The target is the uncharacterized protein AN7484 from Emericella nidulans.

Target sequence: MAGFASANLLERVPEDEVLPAEFTVKAPPETDIWAKPPSTERFNAPILYKSIPLDTFKRARVAFSANWSQKYDQGGLIIVLNGNSGDRKWVKTGIEFTHDKPHLSTVAKDRWADWSLLPVPSGGTGATLEVVREPDDSLWIYLIQGVQKSPIREVTWVFAEEDVRDAWIGVYAARPSSAGGDLVVNFASLIIEVTDSTTK

Starting binder: NRIKRFKEKLDEKNKAIFIIILVGIEDYMYVLREKGVSDEELDEAVDEVMDELEEAYEKGELSKMTVEEAYELMEEAFKRVQ

In silico complex, binder last:
Amino acid sequence: MAGFASANLLERVPEDEVLPAEFTVKAPPETDIWAKPPSTERFNAPILYKSIPLDTFKRARVAFSANWSQKYDQGGLIIVLNGNSGDRKWVKTGIEFTHDKPHLSTVAKDRWADWSLLPVPSGGTGATLEVVREPDDSLWIYLIQGVQKSPIREVTWVFAEEDVRDAWIGVYAARPSSAGGDLVVNFASLIIEVTDSTTK
Amino acid sequence: NRIKRFKEKLDEKNKAIFIIILVGIEDYMYVLREKGVSDEELDEAVDEVMDELEEAYEKGELSKMTVEEAYELMEEAFKRVQ
């Protein structure tokens, strides 16, 4: 498996190695990942990822926390499908700060961004999320709360997509606001699990 | 409080497991409070978790704790009040 790489990241990340158990991603102001074609396309937020063949993906999981303070502050897991034409499809899932509190947030973008929100159940500043390829080839997203594993979103199309050169699996952070300086998101225990062999 | 003071002691190598424990404690307290577990019982479970973390820190063992061990620690402490 290739090592970690980054997009739009201000800080260097470890190359060709497993990440430290804890790490941060800093998002400067005016960064986002969003799509409302044809008028809006944002993809300038930092992403730390592994590039894999999509058909090898099993699951990814991470615990994370931040001092969310500006509207639309966000961080969590991201899957990016890089198409042959340069088109991207993606799913981001994590926490997004809106309506003056943190929410569990999932945005699925096939053509248009489709956003769902639920206040973080604990009322806390962090979460543990897991994204899983299930046997029916759907993507399921789970909130992990101790031993409990609660579904929060299904995305049915990710693994059916045929026009994918590579998939980025990793974490991201974004601060769409123009104020507040850098957002720092703390990540722990990022797991990206892939199959050992690509068997069709 | 106890959790904040402990966080202030931590260096970079110990922060990862602490994030997992913090998130886990918040989640357990939410779930169990909804089931009617008292604040006093929840505080006892948190104290048990923090006792173990502080002991591991003092022994230089905290950075060696695995994610699985962290979840087991929290599960053991919180199952007493379920």

No binding was measured, and every structure and outcome described here is a computational prediction.

## Variant 1: D27L, Y30N, Y71S

The binder mutations D27L, Y30N and Y71S are together predicted to be harmful. They remove a charge from helix 2 and an aromatic ring from each of helices 2 and 4. Neither this variant nor the starting binder is placed reliably on the target, so contacts cannot explain the decline. The starting binder remains the baseline, the design to beat.

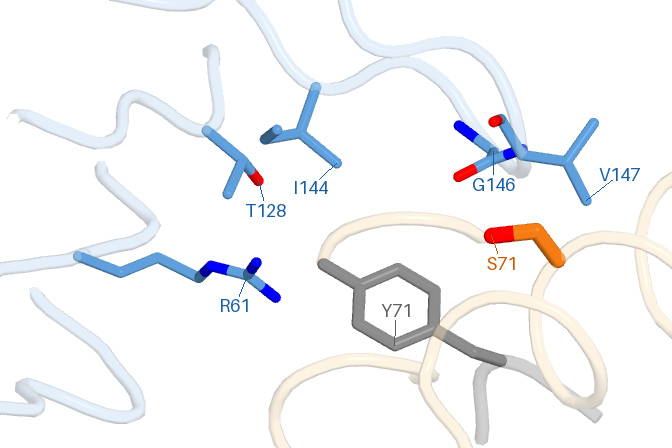
Binder mutation Y71S near target R61, T128 and G146, with the old side chain gray, the new one orange and target residues blue. Dashes in these pictures mark polar contacts in a single prediction; the text follows the consensus of the predictions, so the two can differ.

## Variant 2: K15H, K35H, Y71E

Combining K15H and K35H on helix 2 with Y71E on helix 4 is predicted to be harmless, but brings no gain. The binder becomes more negatively charged and still has no well-defined position on the target. None of these mutations is kept.

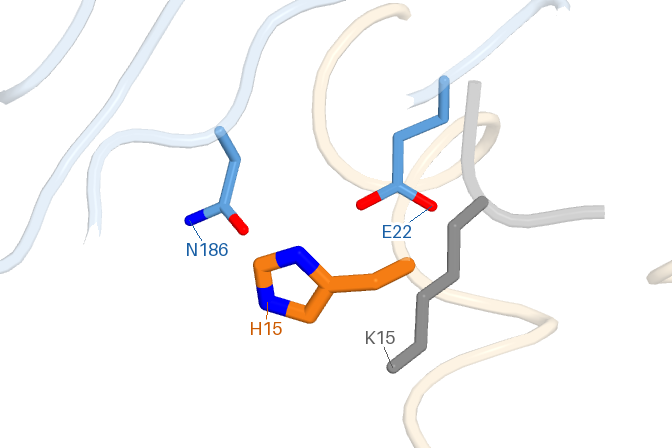
Binder mutation K15H with target E22 and N186.

## Variant 3: A16I

On its own, A16I on helix 2 is predicted to be helpful. The binder now takes up a credible position, with I16 resting against target strand residues E22 and N186. Isoleucine reaches farther than alanine and probably supplies missing packing surface, since even polar neighbors have carbon atoms to lean on. This variant becomes the baseline.

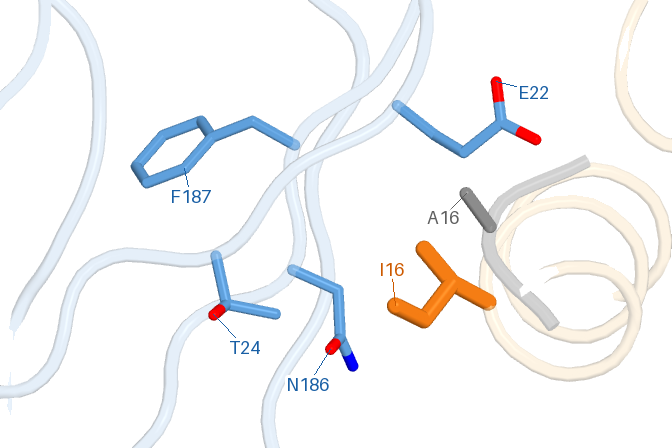
A16I near target E22, T24 and N186, with the old binder overlaid on the new pose.

## Variant 4: E12S, K13E, V67P

E12S, K13E and V67P are predicted to be very harmful as a set, and are dropped. The binder's placement becomes uncertain again. In the baseline, E12 and K13 on helix 2 make little contact, while V67 on helix 4 sits against target A63, A188 and S189 and hydrogen-bonds to S189 through its backbone. Proline could disturb that backbone, and E13 could repel target E22.

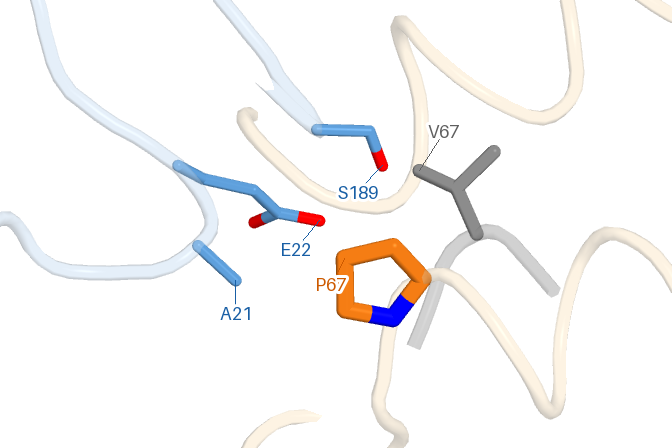
V67P with target A21, E22 and S189, the old binder overlaid on the new pose.

## Variant 5: I16A, D27Q, V67P

The prediction for I16A with D27Q and V67P is strongly harmful, so the baseline stands. No reliable interface remains. Undoing the useful isoleucine is a likely cause, but the proline is present too, and binder D27 on helix 2 had been hydrogen-bonding to target S122 and touching Q145.

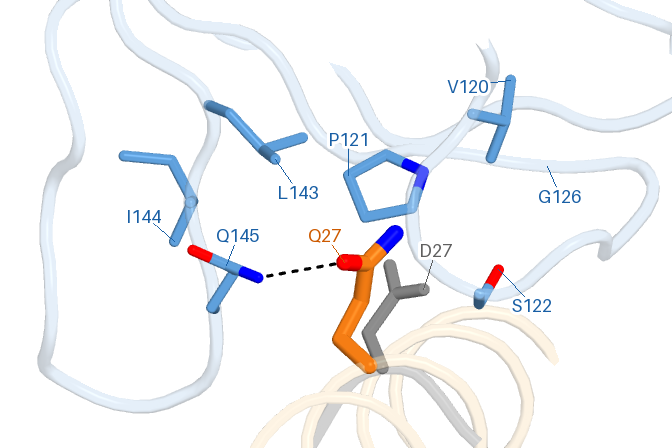
D27Q among target P121, S122, I144 and Q145.

## Variant 6: V31E, S63G

V31E on helix 2 and S63G in a loop are predicted to be probably harmful, and are not kept. Binder V31 lies against target Q145 and Q148, whereas glutamate only grazes Q148. Glycine gives up a faint contact with target E22. Elsewhere, binder E26 gains a hydrogen bond to the target T125 backbone, but D27 loses its bond to target S122, so the rearrangement may cost more than it returns.

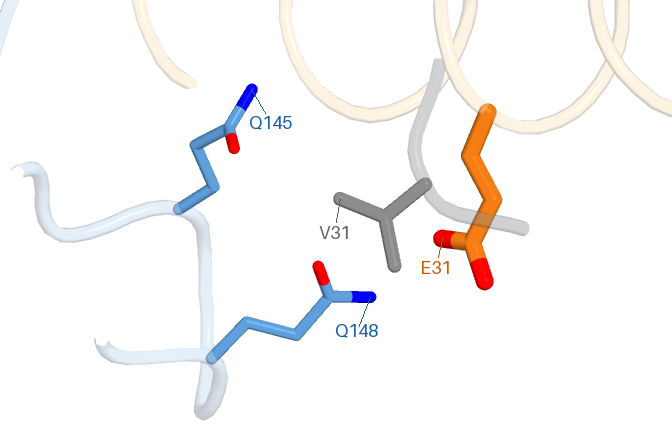
V31E beside target Q145 and Q148.

## Variant 7: I20S, D27N, Y30L

Three helix 2 mutations, I20S, D27N and Y30L, are predicted to do great harm and are discarded. The binder no longer docks convincingly. Its I20 had nestled among target A63, F64, N186, F187 and A188, a largely nonpolar patch that a small, polar serine would probably cover poorly. Changing D27 and Y30, which both meet the target loop at S122, may add to the damage.

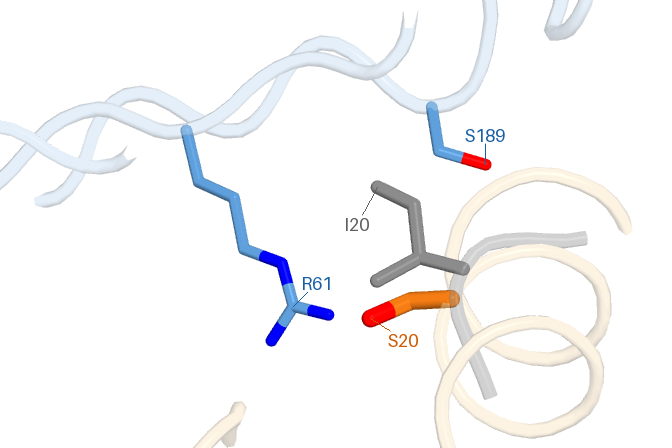
I20S with target R61 and S189, the old binder overlaid on the new pose.

## Variant 8: D27S, E68N

Pairing D27S with E68N is predicted to be helpful, and both join the baseline. Binder position 27 switches its hydrogen bond from target S122 to Q145. On helix 4, E68 had a salt bridge with target R61, while N68 has no consistent partner. A small, neutral residue may fit position 27 better, and an exposed salt bridge can be worth little, but neither mutation is tested alone.

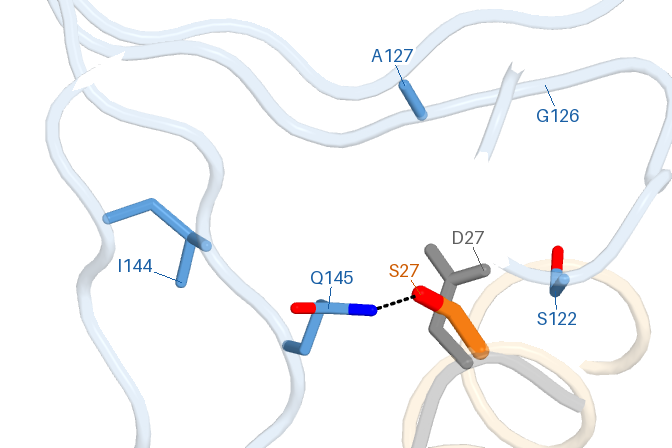
D27S with target S122, G126 and Q145.

## Variant 9: S63K

The loop mutation S63K is predicted to be harmful, so serine stays. Lysine might be expected to pair with target E22, but it only brushes that residue, as serine does. Meanwhile, binder I17 loses its packing against E22, which may explain the result. A nearby opposite charge does not guarantee a salt bridge.

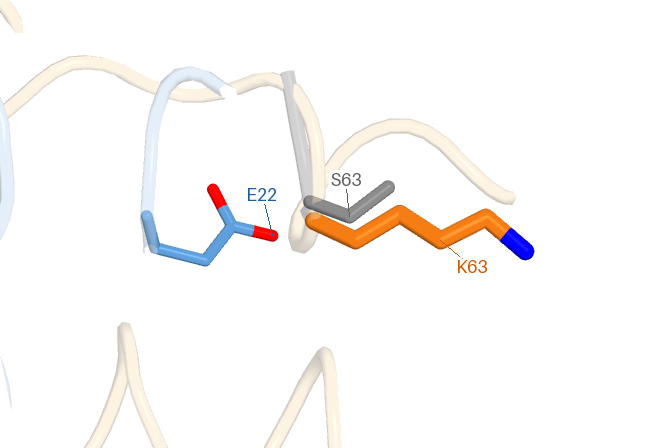
S63K next to target E22.

## Variant 10: Y30F, Y71Q

Together, Y30F and Y71Q are predicted to be very harmful, and both tyrosines are retained. The variant has no dependable pose. In the baseline, Y30 lies against target P121 and S122, and Y71 hydrogen-bonds to target T128 while covering G146. Phenylalanine lacks the hydroxyl and glutamine lacks the ring, and either loss could matter.

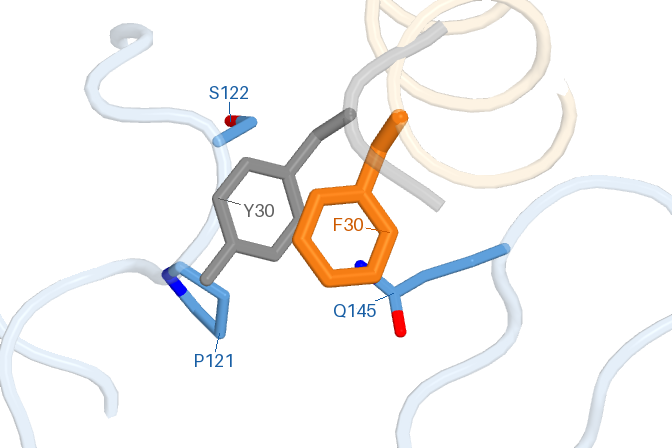
Y30F with target P121, S122 and Q145.

## Variant 11: I17N, V23T, Y71T

Introducing I17N, V23T and Y71T is predicted to be harmful, leaving the baseline unchanged. Binder N17 only skims target E22, where isoleucine had packed. T23 still meets target G126 and T71 still meets G146, but the hydrogen bond to T128 is gone. Bonds from binder S27 to target Q145 and from the V67 backbone to target S189 also disappear, suggesting a broader loosening.

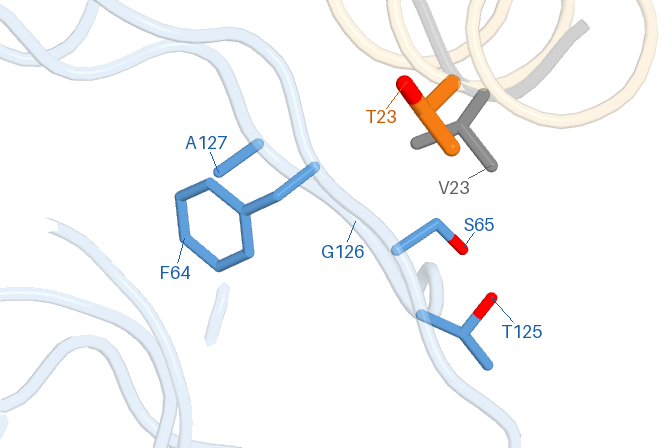
V23T near target F64, G126 and A127.

## Variant 12: I16L, I17Q, V31E

I16L, I17Q and V31E come out as highly harmful in the prediction and are set aside. The binder's position becomes unclear. All three replace branched, nonpolar residues that touch the target: I16 at E22, T24 and N186, I17 at E22, and V31 at Q145 and Q148. Weaker packing at both ends of helix 2 is plausible, though leucine's own effect is unknown.

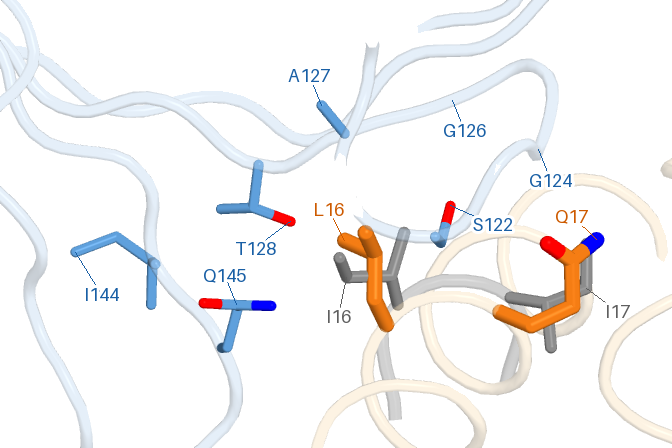
I16L and I17Q with target S122, G126 and Q145, the old binder overlaid on the new pose.

## Variant 13: I17K, Y28S, V67S

The combination of I17K, Y28S and V67S is predicted to be helpful and becomes the baseline. Binder K17 keeps the packing against target E22 and adds a salt bridge, as lysine's long carbon chain and charged tip allow. S28 gives up tyrosine's contacts with target Q145, G146 and V147, and S67 only grazes target A63 and T128.

On helix 4, binder N68 and E72 now hydrogen-bond to the target backbone at G146 and V147, respectively. The smaller side chains may let this helix settle against that loop, although the credit belongs to the set.

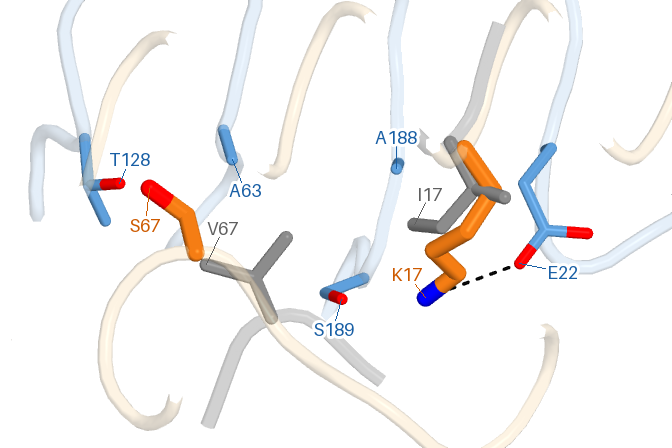
V67S and I17K with target E22, A63 and T128.

## Variant 14: S63G, N68E

S63G plus the reversal N68E is predicted to be harmful, and neither is adopted. Binder E68 recovers its salt bridge with target R61, at the expense of asparagine's packing and backbone hydrogen bond at G146. G63 makes no lasting contact, and binder I16 and I20 lose some packing. As in variant 8, the design with asparagine fares better, hinting that the R61 bridge is dispensable.

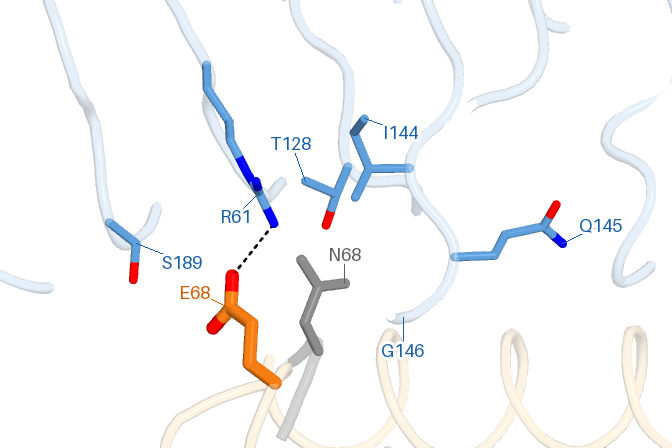
N68E with target R61, T128 and G146.

## Variant 15: K17I, S67V

Two reversals, K17I and S67V, are predicted to be very harmful, so K17 and S67 stay. Isoleucine still touches target E22 but cannot form the salt bridge, and valine makes only the glancing contacts that serine does. Binder I16 also slips off target E22 and T24, and I20 off A63. Only Y28S remains from variant 13, so that gain appears to need K17, S67 or both.

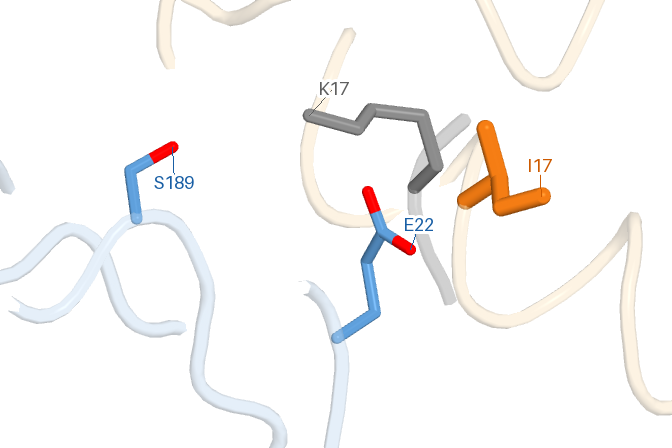
K17I with target E22 and S189.

## Variant 16: S27Q

S27Q is predicted to be harmful, though with some doubt, and is not carried forward. Serine's hydrogen bond to target Q145 gives way to light contacts spread over target G126 to T128 and L143 to Q145. Glutamine can also hydrogen-bond, but its longer chain may put the polar group in the wrong place.

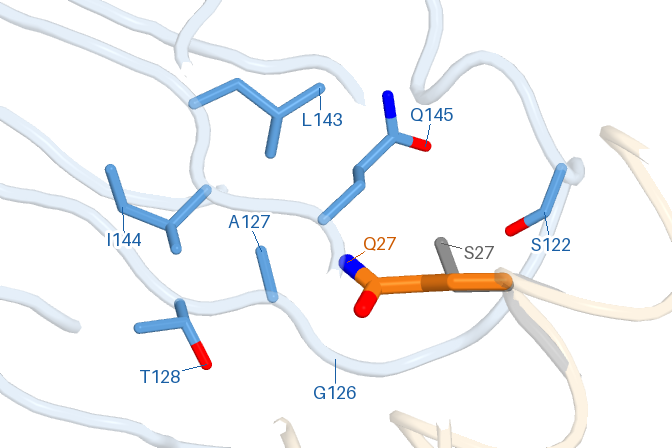
S27Q among target G126, T128, I144 and Q145.

## Variant 17: V23L, S27Y, Y71T

Taken together, V23L, S27Y and Y71T are predicted to be harmless but no improvement, so the baseline holds. The binder sits differently on the target. L23 adds target A63 to its contacts with G126 and A127, while Y27 hydrogen-bonds to target R61 and lies against R61 and I144. These gains may offset the loss of S27's bond to target Q145 and of Y71's packing against Q145 and G146.

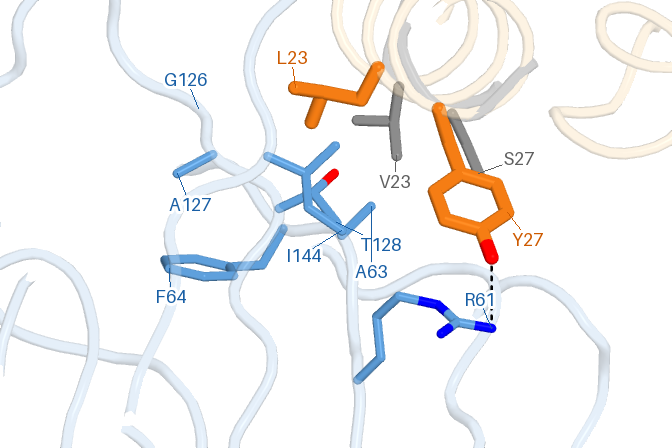
V23L and S27Y with target R61, A63 and I144, the old binder overlaid on the new pose.

## Variant 18: E26N, Y30I

With E26N and Y30I, the predicted effect is severely harmful, and both are rejected. The binder cannot be placed with confidence. Its E26 had only skirted target S122, G124 and T125, so suspicion falls more on losing Y30 from target P121 and S122. Aromatic rings often stack well on proline, and isoleucine offers no such flat face.

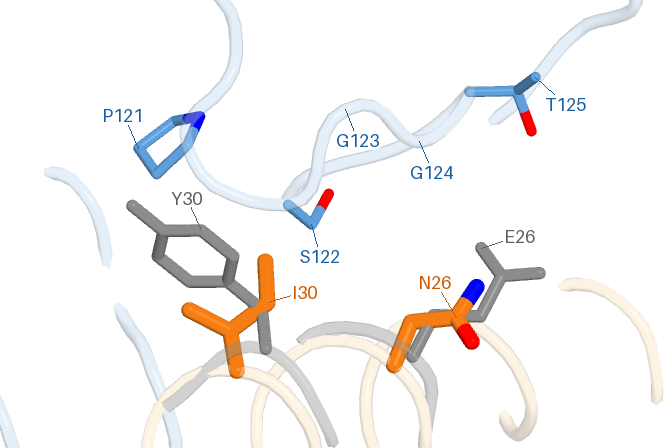
Y30I and E26N along target P121 to T125.

## Variant 19: I16S, K17V

I16S with K17V is predicted to be very harmful, and the baseline is kept. No trustworthy pose survives. Serine offers little of isoleucine's surface for target E22, T24 and N186, and valine has no charge to pair with E22. The variant probably weakens packing and charge pairing at the same spot.

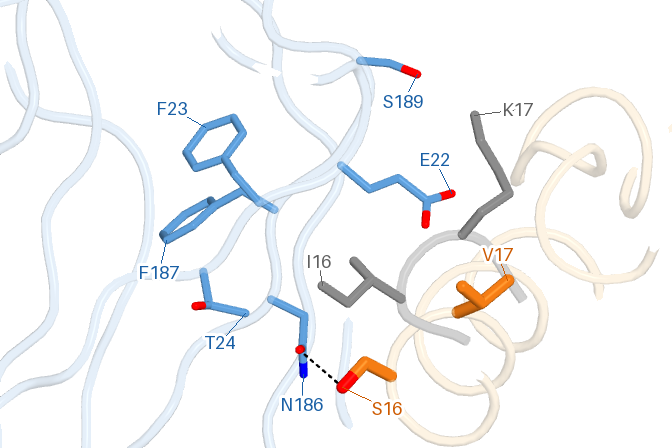
I16S and K17V with target E22, T24 and N186.

## What this target wants

The best design is variant 13, which carries A16I, I17K, D27S, Y28S, V67S and E68N. It is predicted to be far better than the starting binder, with moderate confidence in its interface.

Final binder: NRIKRFKEKLDEKNKIKFIIILVGIESSMYVLREKGVSDEELDEAVDEVMDELEEAYEKGELSKMTSNEAYELMEEAFKRVQ

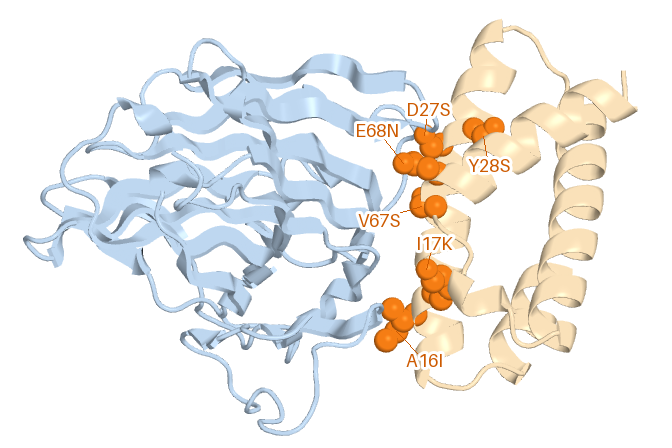
The final complex, with the target pale blue, the binder pale orange and side chains that differ from the start as orange spheres.

The predictions favor a row of nonpolar side chains on binder helix 2: I16 against target E22, T24 and N186, I20 against A63, F64, N186 and A188, and V23 against G126 and A127. Isoleucine at 16 has the clearest support, because it helps as a single mutation.

Around that row, they favor lysine at 17 to pair with target E22, a small polar serine at 27 to bond with target Q145, and tyrosine at 30 over target P121 and S122. Tyrosine at 27 is tolerated alongside other mutations, in a different pose. On helix 4, N68 and E72 bond to the target backbone at G146 and V147, and the Y71 ring covers target Q145 and G146. Serines at binder 28 and 67 accompany this arrangement.

The predictions argue against shrinking binder I16 or I20, replacing Y30, or placing proline at 67, lysine at 63, or glutamate at 31 or 68. Apart from S63K and the preference for isoleucine over alanine at 16, these cautions rest on combined mutations, so each position's share remains uncertain.